# Substitutions at the interface of a nanobody and a MaoC-like protein

The starting design was a 121-residue nanobody modelled against a MaoC-like domain-containing protein from *Dietzia*, sitting mainly across loops and helices.

Target sequence: MSSTQCSEFAERTIELSRQDLLDYARAAGDHNPIHLDDEAARALGLDGVIAHGMLTWARVLAEVADWAGGSHKIVRSEVRFANPVPVPMDGVATIVLSARVKDPDPETGYTTVMLTAKNDGAKIYGKAAVTVKP

Starting design: EVQLVESGGGLVQAGGFLRLSCELRGSLDGVYITAWFRQAPGKEREFVAGMYSRTTYAEFVKGRFTISRDNAKSTVYLQMSSLKPEDTAIYFCARISLFDASSYEDLIKYWGRGTQVTVSS

The binder's CDR3 supplied much of the interface. Tyr104 lay against target Pro33, Ala40 and Leu44 and hydrogen-bonded to the Ala40 backbone, while binder Leu107 and Ile108 also covered Leu44. Leu98 met target Leu46, Ile50 and Pro84, and Phe99 rested on target Gly53 and Phe81 through Asn83. In CDR2, Tyr52 lay along target Leu44 through Leu46 and hydrogen-bonded to the Leu44 backbone.

All structures and binding outcomes were computed, not measured. Numbering is sequential along each chain and follows no antibody scheme. Each mutant was built on the running best, and its substitutions were carried forward only where stated.

## 1. Ser102 to Thr and Tyr104 to Phe

Bearing Ser102 to Thr and Tyr104 to Phe in CDR3, the binder was predicted to bind less strongly. Phe104 kept target Pro33 and Leu44 but, lacking a hydroxyl, lost the hydrogen bond to Ala40. Thr102 only grazed target Asp30. The lost bond was a plausible cost, although either substitution could have contributed.

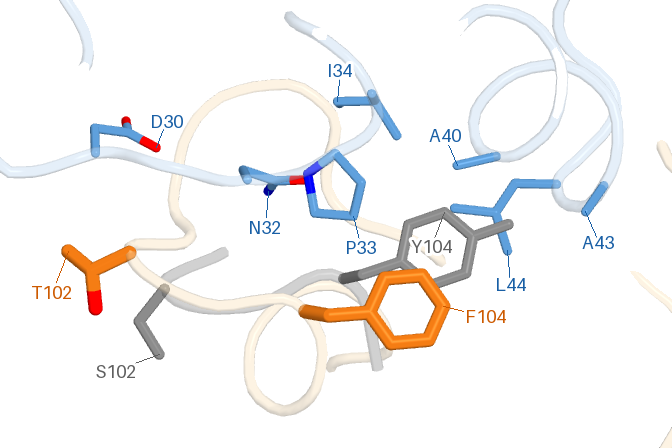
Tyr104 to Phe and Ser102 to Thr near target Asp30, Pro33, Ala40 and Leu44, with old side chains gray, new ones orange and target residues blue. These views use one predicted model apiece and draw its polar contacts as dashes; some don't hold up in repeat predictions, and the text doesn't count them.

## 2. Tyr52 to Ser and Leu98 to Asn

Predicted affinity following Tyr52 to Ser and Leu98 to Asn turned out far lower. No reliable binding pose emerged. Both original side chains had touched target Leu46, so smaller or more polar replacements may have removed needed hydrophobic packing.

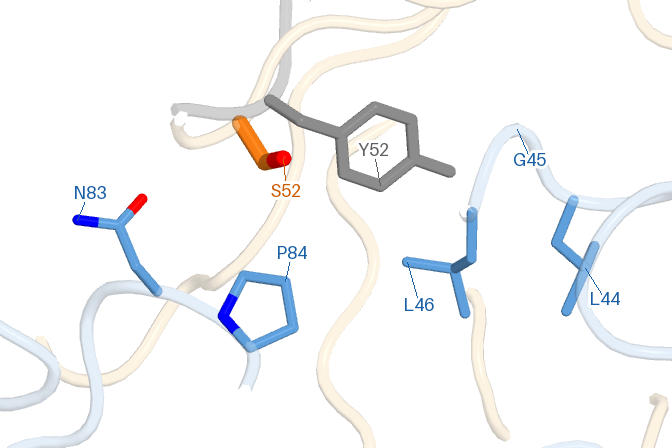
Tyr52 to Ser beside target Leu44, Gly45 and Leu46.

## 3. Asp100 to Ser

With Asp100 to Ser in CDR3, computed affinity worsened greatly. Neither residue made lasting contact with the target. Binder Tyr52 moved its hydrogen bond from the backbone of target Leu44 to that of Ala82 and left Gly45 and Leu46. Asp100 may have supported the loop's shape, but the contacts did not explain so large a loss.

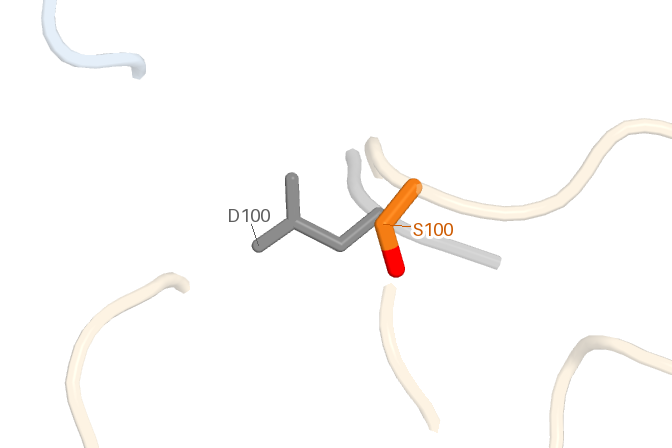
Asp100 to Ser, with no target residue near enough to draw.

## 4. Tyr52 to Leu and Phe99 to Val

The Tyr52 to Leu and Phe99 to Val mutant, set against the running best, was a far weaker binder in prediction. It could not be placed reliably on the target. Both positions lost aromatic surface, which the smaller aliphatic side chains perhaps could not replace.

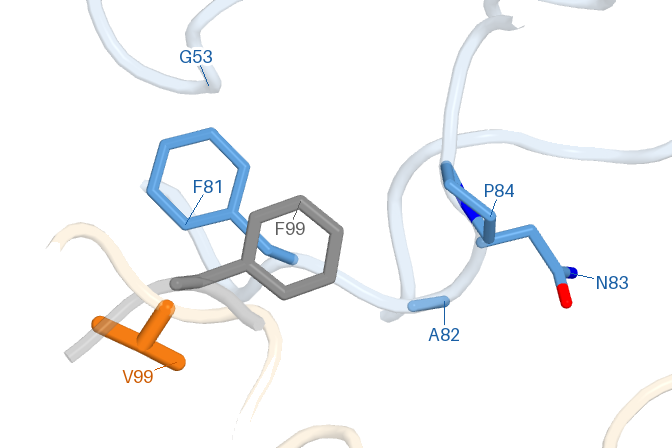
Phe99 to Val near target Gly53, Phe81 and Asn83.

## 5. Tyr52 to Phe

The Tyr52 to Phe mutant was compared with the running best, and its modelled binding was judged worse. The ring lost its hydrogen bond to target Leu44 and moved to Ala82, Asn83 and Pro84, while binder Leu98 lost target Ile50. As only the hydroxyl was removed, a polar tip appeared useful here.

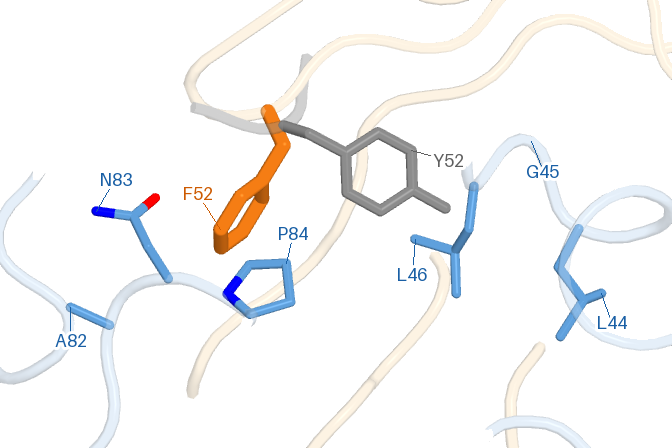
Tyr52 to Phe with target Leu44 through Leu46 and Ala82 through Pro84.

## 6. Ser53 to Ile and Ser103 to Pro

Bearing Ser53 to Ile in CDR2 and Ser103 to Pro in CDR3, the binder was expected to bind less strongly. Ile53 settled against target Asn83, but position 103 lost its backbone hydrogen bond to target Asn32. Proline lacks an amide hydrogen and restricts the backbone, which may have outweighed the added packing.

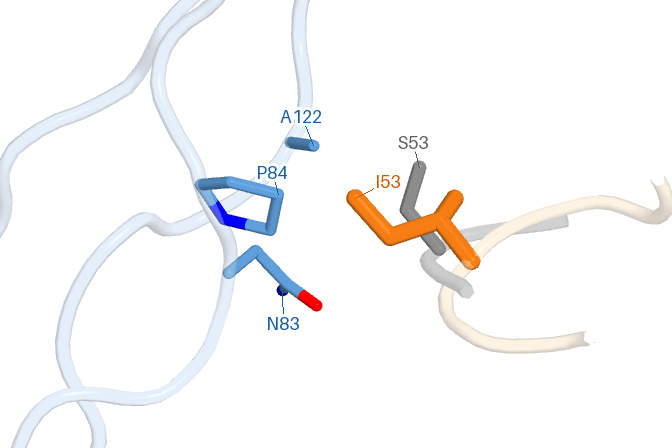
Ser53 to Ile near target Asn83, Pro84 and Ala122.

## 7. Thr56 to Arg and Leu98 to Asp

Computed affinity following Thr56 to Arg in CDR2 and Leu98 to Asp was far lower. The binder shifted, and Arg56 formed a salt bridge with target Asp47 and a hydrogen bond to the Gly45 backbone. Asp98 met target His35 in place of Leu46, Ile50 and Pro84. Putting a charge at that hydrophobic patch probably cost more than the new bonds returned.

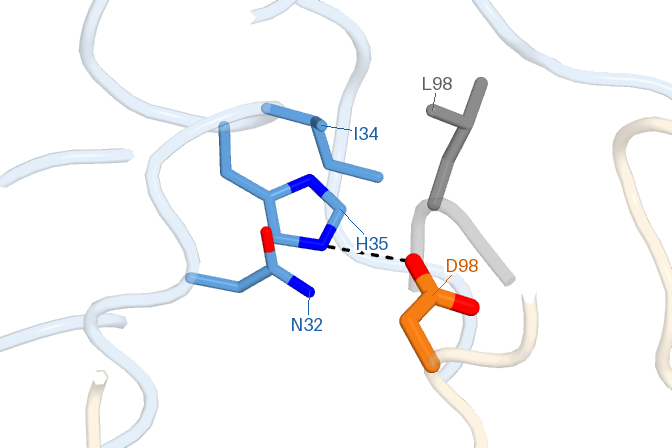
Leu98 to Asp near target Asn32, Ile34 and His35, with the old binder overlaid on the new pose.

## 8. Leu98 to Ile and Phe99 to Met

With Leu98 to Ile and Phe99 to Met, predicted affinity worsened sharply. Ile98 exchanged target Leu46 for Ile34, and Met99 retained only Phe81. The pose moved, and binder Tyr104 lost its bond to target Ala40. Both replacements were hydrophobic, suggesting that side-chain shape also mattered.

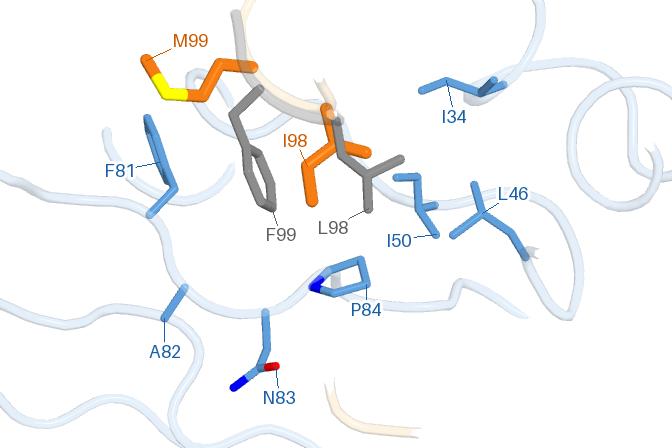
Leu98 to Ile and Phe99 to Met among target Ile34, Leu46, Ile50, Phe81 and Pro84.

## 9. Ala101 to Gly and Ser103 to Thr

The Ala101 to Gly and Ser103 to Thr mutant was a stronger predicted binder and became the running best. Gly101 had no persistent target contact, and Thr103 merely brushed target Asn32, to which Ser103 had bonded. Elsewhere, binder Ile33 reached target Leu46, Arg54 reached Asp47, and Thr56 bonded to the Gly45 backbone. Tyr52 lost its bond to target Leu44, so that bond appeared dispensable. The CDR3 substitutions may have acted indirectly, by letting the loop resettle.

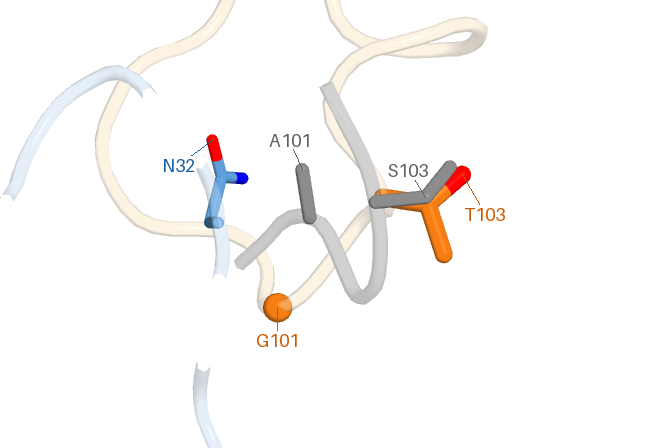
Ser103 to Thr and Ala101 to Gly beside target Asn32.

## 10. Tyr52 to Ile and Leu107 to Trp

The Tyr52 to Ile and Leu107 to Trp mutant was compared with the new running best, and its predicted binding was judged far worse. No dependable pose was found. Tyr52 had rested on target Leu46 and Pro84, and Leu107 on Ile34 and Leu44. Tryptophan may have been too bulky, or isoleucine a poor substitute for tyrosine.

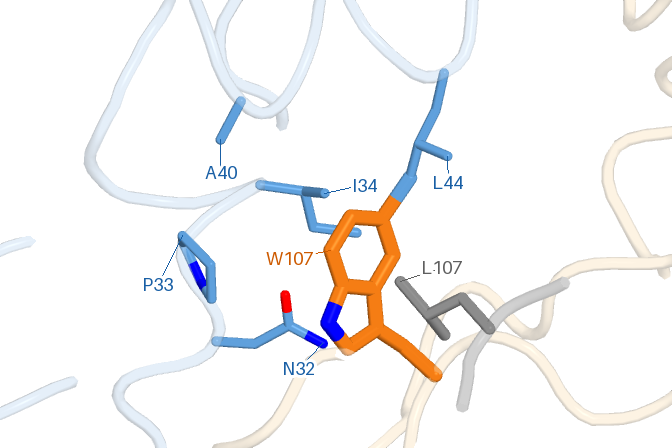
Leu107 to Trp near target Ile34 and Leu44.

## 11. Thr56 to Val and Tyr104 to Phe

Bearing Thr56 to Val and Tyr104 to Phe, the binder was modelled as binding far less strongly. Each substitution removed a hydroxyl, and the respective hydrogen bonds to the target backbone at Gly45 and Ala40 disappeared. In the altered pose, Val56 lay along target Ala43 through Gly45, and Phe104 kept only Leu44. Those bonds had probably helped position the binder.

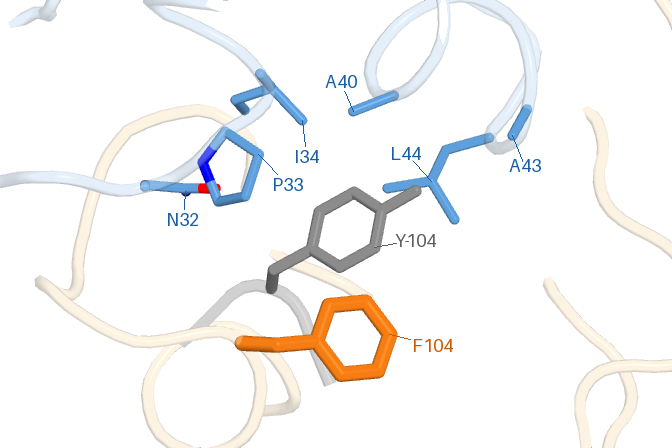
Tyr104 to Phe with target Pro33, Ile34, Ala40 and Leu44.

## 12. Phe99 to Pro and Thr103 to Glu

Predicted affinity following Phe99 to Pro and Thr103 to Glu turned out much lower, and the binder's placement was uncertain. Proline removed the ring that had covered target Phe81, Asn83 and Pro84, while glutamate added charge near Asn32. Either could have disrupted the fit of CDR3.

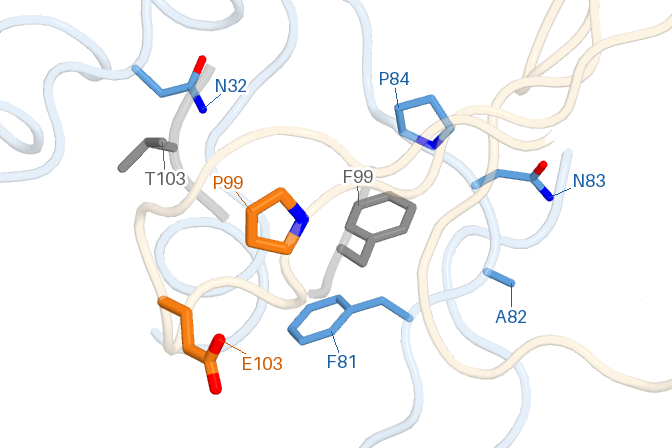
Phe99 to Pro and Thr103 to Glu near target Asn32, Phe81, Asn83 and Pro84.

## 13. Ser102 to Thr

With Ser102 to Thr alone, computed affinity worsened. In the running best, the Ser102 backbone hydrogen-bonded to target Asn32, whereas Thr102 made only glancing contact. Threonine's branched side chain may have disfavored the backbone geometry needed for that bond.

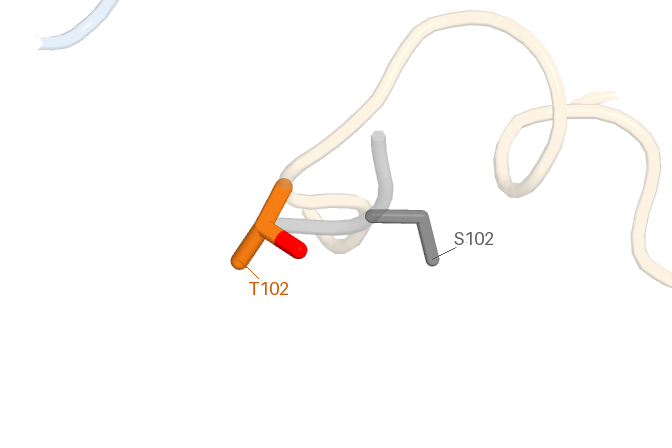
Ser102 to Thr, with no target residue within drawing range.

## 14. Leu107 to Met

The Leu107 to Met mutant, set against the running best, was a stronger predicted binder and was carried forward. Met107 touched target Ile34 and Leu44, just as leucine had. Its flexible chain may have fitted this hydrophobic surface better, although the contacts alone did not explain the gain.

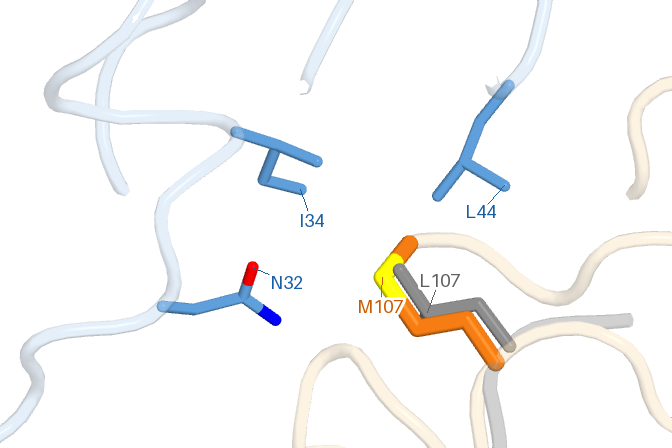
Leu107 to Met beside target Asn32, Ile34 and Leu44.

## 15. Leu98 to Met and Tyr104 to Leu

The Leu98 to Met and Tyr104 to Leu mutant was assessed against the running best, and its modelled binding was judged far worse. Met98 engaged target Leu46, Ile50 and Pro84, where Leu98 by then only skimmed Pro84. Leu104, however, kept only target Leu44, losing Pro33, Ile34 and the Ala40 hydrogen bond. Binder Thr56 and Ser102 also lost their hydrogen bonds. These losses probably outweighed the new packing.

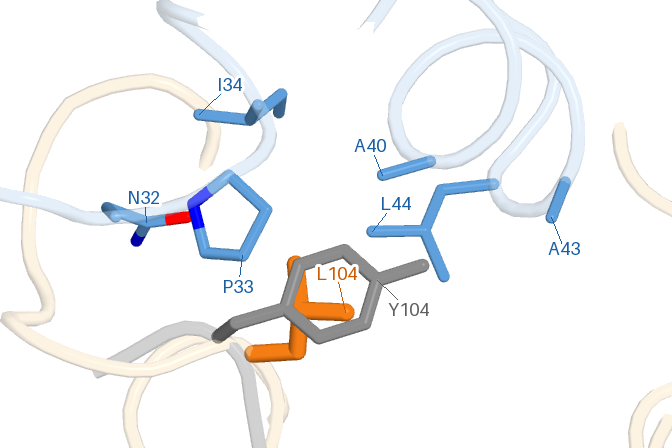
Tyr104 to Leu near target Pro33, Ile34, Ala40 and Leu44.

## 16. Tyr52 to Gln and Thr103 to Ser

Bearing Tyr52 to Gln and Thr103 to Ser, the binder was predicted to bind more strongly, and both substitutions were kept. Gln52 replaced packing against target Leu46 and Pro84 with hydrogen bonds to Asn83 and the Ala82 backbone. The restored Ser103, like threonine, only grazed target Asn32. The amide's bonds offered a plausible explanation, although neither substitution was tested alone.

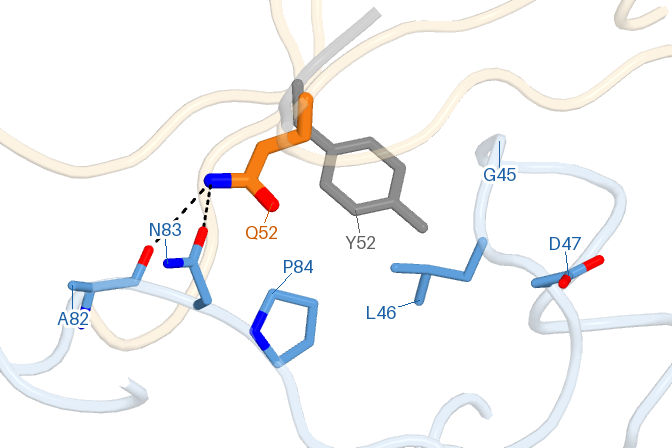
Tyr52 to Gln with target Leu46, Ala82, Asn83 and Pro84.

## The resulting design and the target's preferences

Mutant 16 was the best design overall, with predicted binding far better than at the start. Its net substitutions were Tyr52 to Gln, Ala101 to Gly and Leu107 to Met.

Final design: EVQLVESGGGLVQAGGFLRLSCELRGSLDGVYITAWFRQAPGKEREFVAGMQSRTTYAEFVKGRFTISRDNAKSTVYLQMSSLKPEDTAIYFCARISLFDGSSYEDMIKYWGRGTQVTVSS

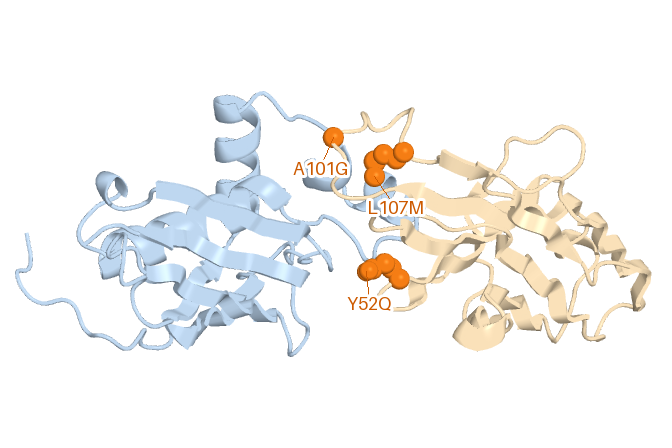
The final complex, with the target pale blue, the binder pale orange and side chains that differ from the start as orange spheres.

The predictions favored hydrophobic cover for target Ile34 and Leu44, supplied by binder Phe47, Ile96, Tyr104, Met107 and Ile108, with methionine preferred to leucine at 107. Around target Phe81 and Pro84, they favored keeping binder Leu98 and the aromatic Phe99. They also favored hydrogen bonds to the target backbone from the Tyr104 and Thr56 hydroxyls and from a long polar side chain at 52. In the middle of CDR3, the best arrangement combined Asp100 with small residues at 101 through 103.

The predictions disfavored binder Phe52, Ser100 and Thr102 individually. From paired substitutions, and so less certainly, they also disfavored small or aliphatic residues at 52, polar or charged residues at 98, loss of the ring at 99, proline or glutamate at 103, replacement of Tyr104, and tryptophan at 107.